The target is a BadM/Rrf2 family transcriptional regulator from Hallerella, and the sequence used here may be just one domain of the protein. The site brings together helix and loop residues near the start of the chain with others near its end, offering a mix of charged and hydrophobic side chains. The binder is a nanobody, numbered sequentially along its chain rather than by an antibody scheme. None of these nanobodies has been made or assayed, so every structure and binding effect is a prediction.

The target sequence: MKISTRGRYGVRFLIDVAEQGLDTHTTLAEISKRQDISSAYLGQIAVSLKRAGYIRSIKGSNGGFILAKPPSEIQLHDVLGNLEGDLTIVDPPLPTEEETDYRKAIRIGLYQKIDDAITQALRALTLEKLLSKKNLQSYFN

The starting nanobody: QVQLVESGGGLVQAEGSLRLSCLVSGDIGVVYNMGWYRQAPGKQREFVARIGVTGYIKYADSVRGRFTISKDNSKKTLYLQMGSLQPEDTAVYYCRLDMRAIYWGQGTQVTVSS

At the outset, the nanobody's CDR1 lies across target Leu22, Pro71 and Leu131, CDR2 meets target Glu19 and Arg34, and CDR3 pairs arginines with target Asp23 and Glu128. Framework residues join in against target Tyr139 and Phe140. Each mutant is compared with the best design so far, called the reference, and every replacement is in the nanobody.

The first mutant combines I28L, V30A and N33S in CDR1 with D98Q in CDR3, and it ranks far worse. In the reference, Ile28 rests on target Phe140, Val30 sits against target Glu128, Leu131 and Ser132, and Asn33 hydrogen-bonds to the backbone of target Glu19 and Gln20. Asp98 lies near the similarly charged target Asp23. The shorter alanine and serine may fail to reach their partners, but the mutant has no reliable placement to inspect.

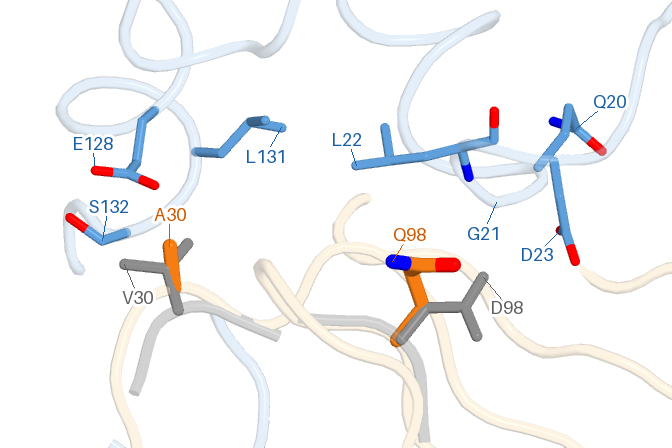
V30A and D98Q near target Gln20 to Asp23, Glu128, Leu131 and Ser132, with old side chains in gray, new ones in orange and target residues in blue. Throughout, dashed lines are the polar contacts of just the one model drawn; the text goes by what most predictions agree on, which may be fewer bonds.

D98L on its own is predicted to bind far worse. Removing a negative charge beside target Asp23 might seem helpful, yet with leucine here the model cannot settle on a complex. The aspartate may offer something a hydrocarbon cannot, such as hydrogen bonds or support for the shape of CDR3.

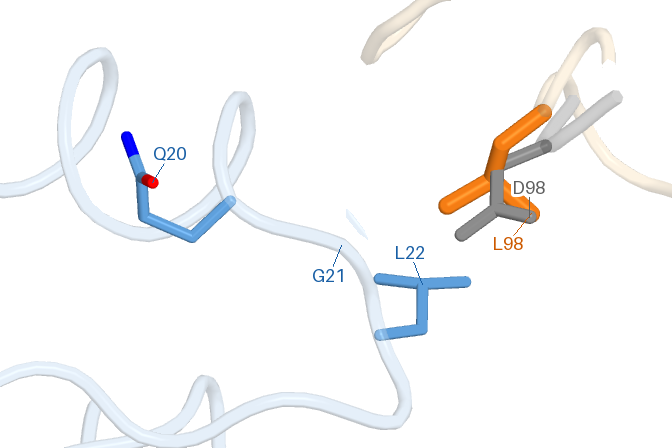
D98L beside target Gln20, Gly21 and Leu22.

With G29S and V31I in CDR1 alongside D98L, the nanobody ranks far worse. Gly29 only grazes target Gln137 in the reference, while Val31 leans on target Tyr139. The docking is again uncertain, and since D98L does that unaided, we learn little about the other two replacements.

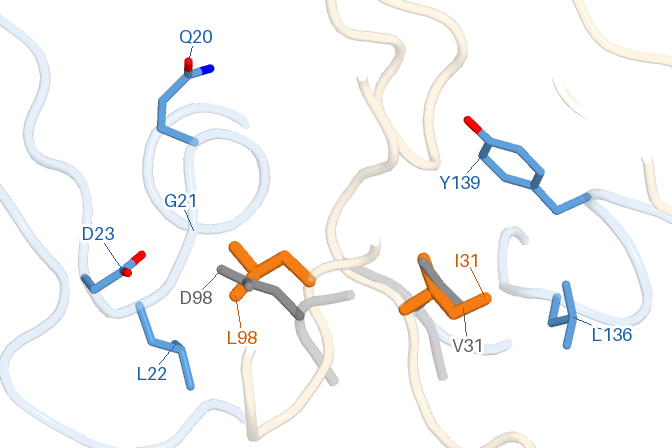
D98L and V31I with target Gln20 to Asp23, Leu136 and Tyr139.

The set V31M, G52A, D98G and R100I is predicted to bind far worse. It alters the side chain on target Tyr139, adds a methyl group in CDR2, strips away the Asp98 side chain and removes the arginine that forms a salt bridge with target Glu128. Isoleucine cannot replace that charge pair, though any of the four could be why no dependable complex emerges.

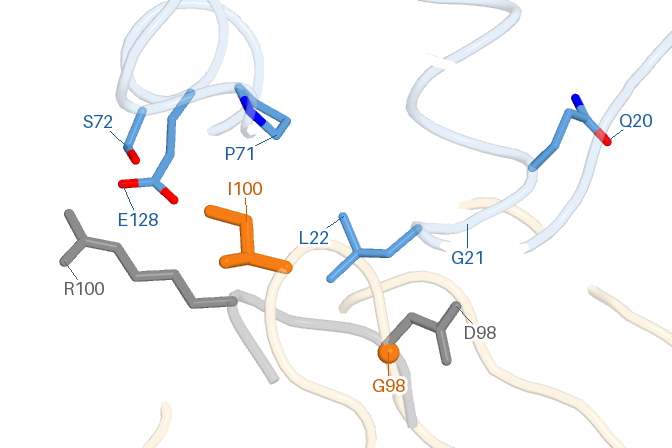
R100I and D98G overlaid on the reference pose, with target Gln20 to Leu22, Pro71, Ser72 and Glu128.

The single CDR2 replacement G52R ranks far worse. Gly52 makes only glancing contact with target Glu19, Ser138 and Tyr139. An arginine could in principle pair with the glutamate, but the model finds no convincing fit. There may be no room for it, or the loop may need glycine's backbone freedom.

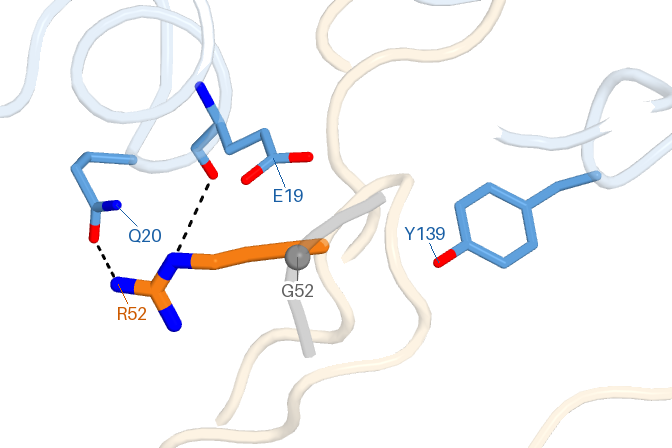
G52R next to target Glu19, Gln20 and Tyr139.

Together, K58R, R96V and I102T give a mutant that is predicted to bind far worse. In the reference, CDR2's Lys58 forms a salt bridge with target Glu30, and in CDR3 Arg96 forms one with target Asp23 while Ile102 presses against that same aspartate. K58R keeps its charge and R96V does not, making the latter a plausible but unproven cause of the poorly defined complex.

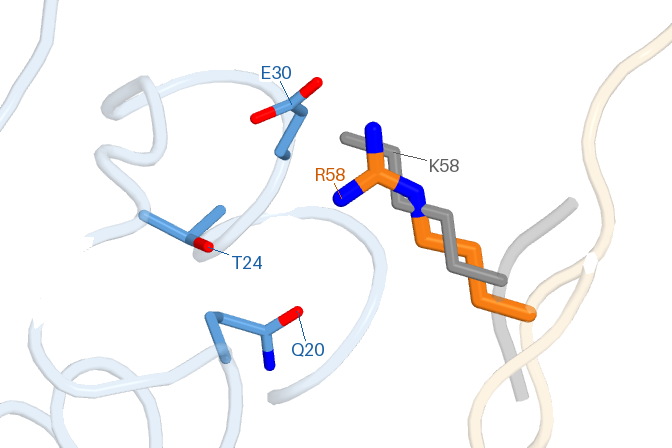
K58R with target Gln20, Thr24 and Glu30.

The mutant carrying Y32S, N33Q and I102F ranks far worse. The ring of Tyr32 covers target Leu22, Pro71 and Leu131, and the residue also hydrogen-bonds to target Glu128. Serine is too small to cover that hydrophobic patch, while the other replacements lengthen the amide at 33 and add bulk beside target Asp23. With no trustworthy structure, their effects cannot be separated.

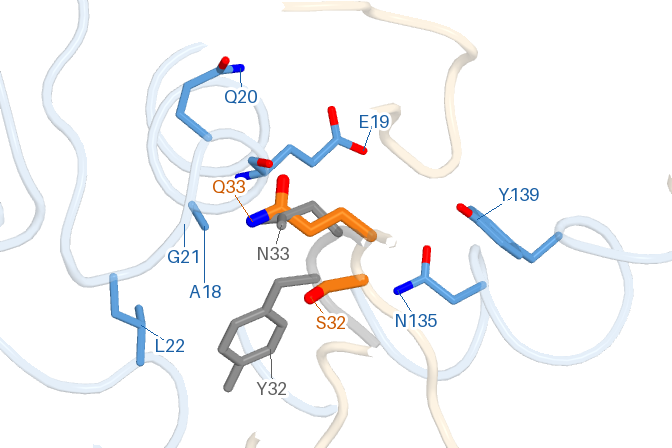
Y32S and N33Q among target Ala18 to Leu22, Asn135 and Tyr139.

V30I, V31I, N33D and V53S, made together, are predicted to bind far worse, and the nanobody's position becomes unclear. The isoleucines enlarge valines already touching the target, and serine shrinks CDR2's Val53, which lies against target Gln137. N33D is a natural suspect, since aspartate lacks asparagine's hydrogen-bond donor and brings a negative charge toward target Glu19, but it is not tested alone.

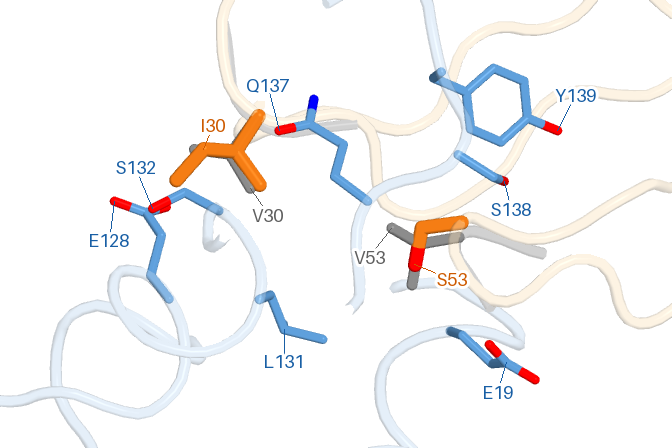
V53S and V30I overlaid on the reference pose, with target Glu19, Glu128, Leu131, Ser132 and Gln137 to Tyr139.

G52L alone ranks far worse. Like arginine, leucine at this spot near target Glu19 and Tyr139 leaves the model without a credible complex. A charged and a hydrophobic side chain giving the same result suggests that the problem is size or backbone shape.

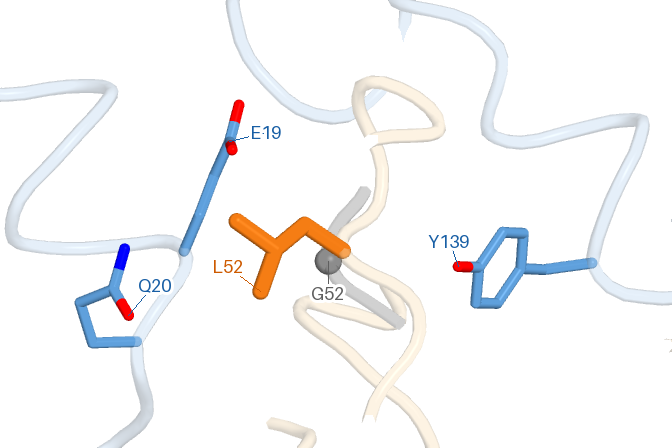
G52L next to target Glu19, Gln20 and Tyr139.

The CDR2 replacement Y56R is predicted to bind better, and this mutant becomes the reference. Tyr56 simply rested against target Arg34. The arginine forms a salt bridge with target Glu19 and hydrogen-bonds to the backbone of target Arg34, so its long, positive side chain appears well suited to both. Elsewhere, the nanobody's Arg50 gains hydrogen bonds to target Gln20, and its Asp98 gains one to the backbone of target Leu22.

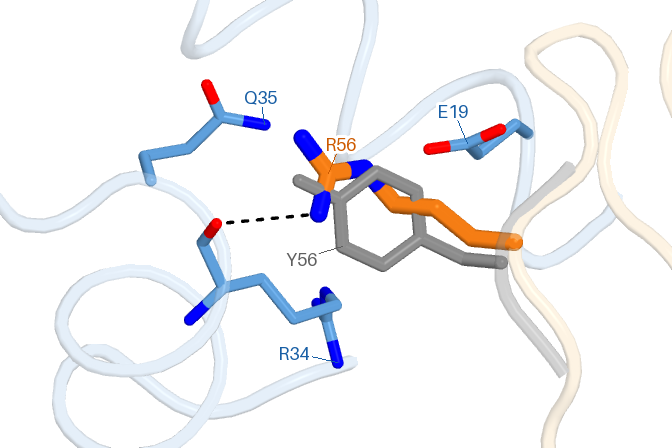
Y56R with target Glu19, Arg34 and Gln35.

Adding G29S, V53F, M99S and A101G yields a mutant that ranks better, and all four are carried forward. By now Val53 touches target Glu19, Leu131 and Gln137. Phenylalanine keeps those contacts and reaches target Ile15 too, although the backbone hydrogen bonds to target Ser138 disappear. The nanobody's Tyr32 picks up target Ala18 and loses its hydrogen bond to target Glu128. Ser29 just brushes target Ser132, and positions 99 and 101 hardly touch target Leu22 before or after. Fuller hydrophobic packing by Phe53 is the likeliest explanation, though no mutant isolates it.

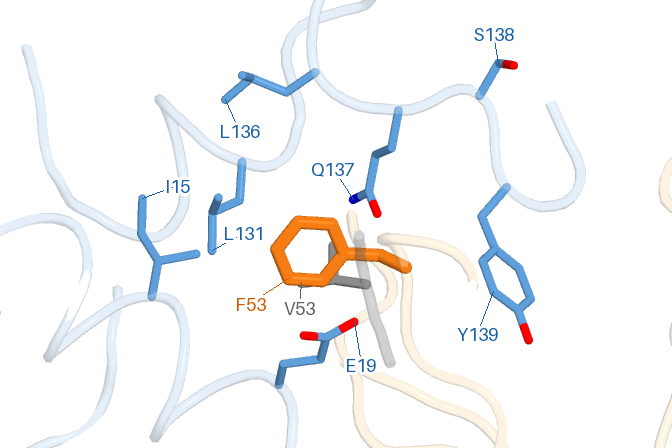
V53F among target Ile15, Glu19, Leu131 and Leu136 to Tyr139.

The combination of S29R, G52P and S99Y is predicted to bind far worse. All three positions, one in each CDR, make only faint contact with the target, yet enlarging them leaves no well-defined complex. Proline's rigid backbone at 52 could be responsible, in keeping with the other replacements of that glycine.

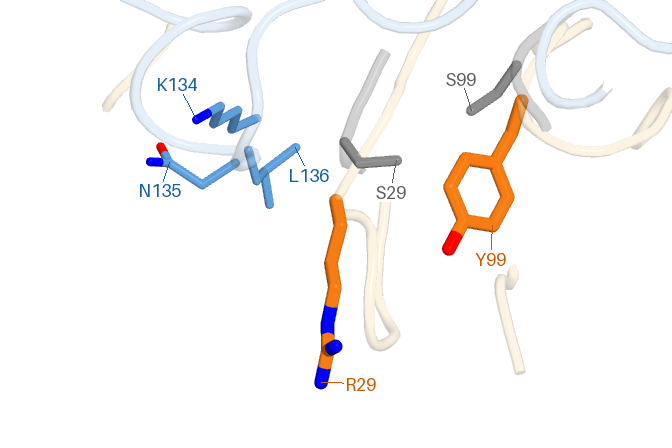
S29R and S99Y with target Lys134, Asn135 and Leu136.

V31I and M34E in CDR1, with R50N in CDR2, rank better and give the new reference. Ile31 keeps the backbone hydrogen bond that Val31 had to target Gln137, and trades contact with target Tyr139 for target Lys133. Glu34 gives up methionine's packing on target Tyr139 and Phe140, and Asn50 loses arginine's hydrogen bonds to target Gln20.

Other contacts shift too. The nanobody's Phe53 adds target Leu136, its Thr54 meets target Phe140 as its Val24 leaves, and its Ile51 lets go of target Tyr139. Its Asn33 now packs against target Gln20 instead of hydrogen-bonding to it. The target's tail may be settling more favorably around CDR2, but with so much lost, the contacts do not clearly explain the gain.

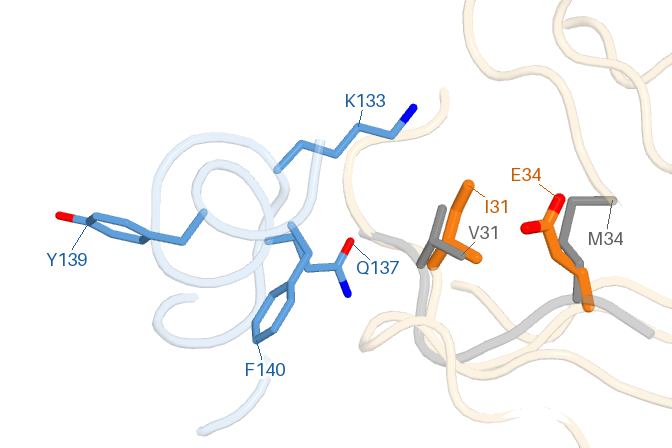
V31I and M34E with target Lys133, Gln137, Tyr139 and Phe140.

The mutant with I28R, Y32F, R96K and D98N ranks worse, though it keeps a defined interface. Phe32 preserves the ring's packing and adds target Glu19, and Lys96 preserves the salt bridge to target Asp23. Asn98 still bonds to the backbone of target Leu22 and now hydrogen-bonds to target Asp23 as well. Arg28, however, puts a positive charge near target Lys133, which isoleucine only skimmed. The nanobody's Ile31 loses that lysine and its Val30 loses target Leu131. Repulsion that loosens CDR1 may outweigh the gains, which include a salt bridge from Arg56 to target Asp16.

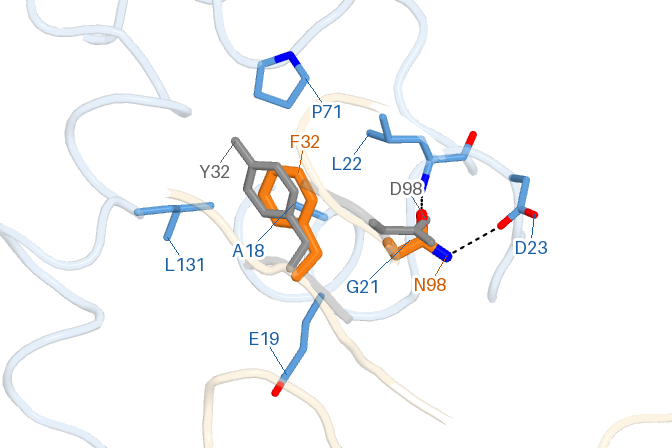
Y32F and D98N with target Ala18, Glu19, Gly21 to Asp23, Pro71 and Leu131.

F53I, D98Y and R100K together are predicted to bind far worse. Isoleucine offers less surface than the ring lying among target Ile15, Leu131 and Leu136, tyrosine is much bulkier than the aspartate against target Gly21, and lysine may pair differently with target Glu128. The model gives no firm arrangement, so these remain possibilities.

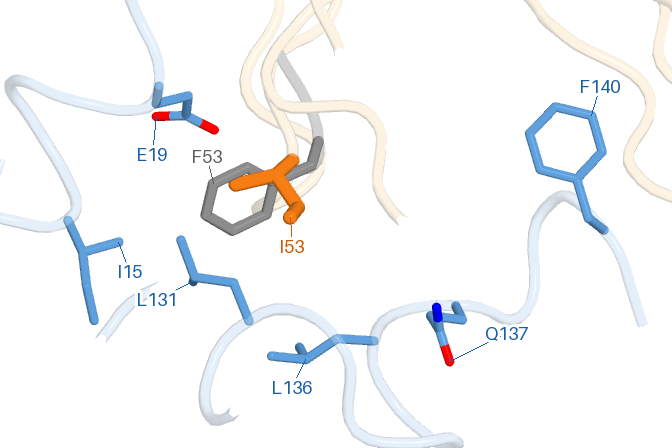
F53I among target Ile15, Glu19, Leu131, Leu136, Gln137 and Phe140.

A mutant bearing I28E, N33R, D98T and I102D ranks far worse. Glu28 could complement target Lys133, but Arg33 replaces a compact amide bonded to the backbone of target Glu19, and Thr98 changes the side chain next to target Leu22. Asp102 puts a negative charge where isoleucine lay on target Leu22 and Asp23. Crowding and repulsion are both plausible, though the placement is too uncertain to tell.

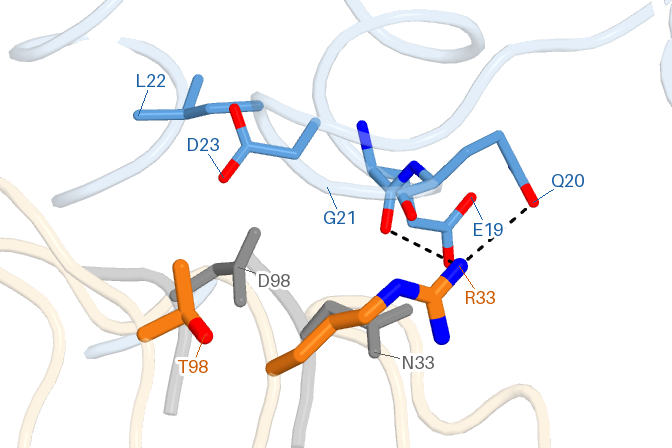
N33R and D98T beside target Glu19 to Asp23.

The best design overall is the reference established by V31I, M34E and R50N, which also carries Y56R, G29S, V53F, M99S and A101G. It is predicted to bind far better than the starting nanobody, and its interface is modelled with confidence.

The final nanobody: QVQLVESGGGLVQAEGSLRLSCLVSGDISVIYNEGWYRQAPGKQREFVANIGFTGRIKYADSVRGRFTISKDNSKKTLYLQMGSLQPEDTAVYYCRLDSRGIYWGQGTQVTVSS

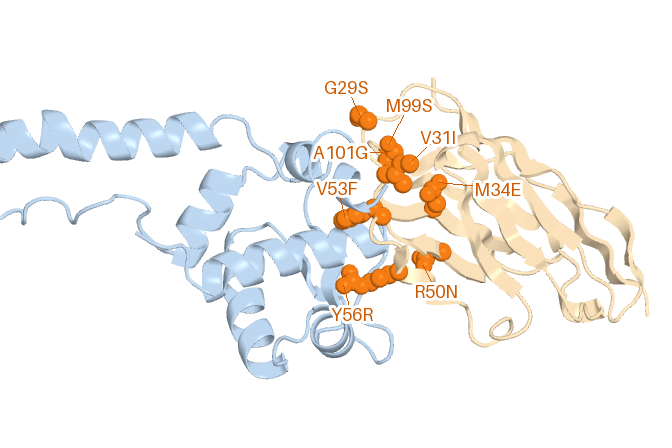
The whole final complex, with the target in pale blue, the nanobody in pale orange and side chains that differ from the start as orange spheres.

For this target, the predictions favor hydrophobic packing ringed by positive charges. An aromatic ring at nanobody position 32 covers target Ala18, Leu22, Pro71 and Leu131, while Phe53 lies among target Ile15, Leu131 and Leu136. The nanobody's Val30, Ile31 and Ile102 add smaller hydrophobic contacts. Its arginines at 56, 96 and 100 pair with target Glu19, Asp23 and Glu128 respectively, and Arg56 is the one gain traced to a single replacement. The compact polar Asn33 and Thr54 supply further hydrogen bonds to target Glu19.

The predictions also favor leaving the nanobody's Gly52 alone and keeping a short hydrogen-bonding side chain at 98, where only aspartate and asparagine appear in well-defined complexes. Bulk at 52 and leucine at 98 are the clearest things to avoid. On weaker evidence from combined replacements, the predictions also discourage replacing Asn33, shrinking the rings at 32 and 53, removing the CDR3 charges at 96 and 100, and placing a positive charge at 28, next to target Lys133.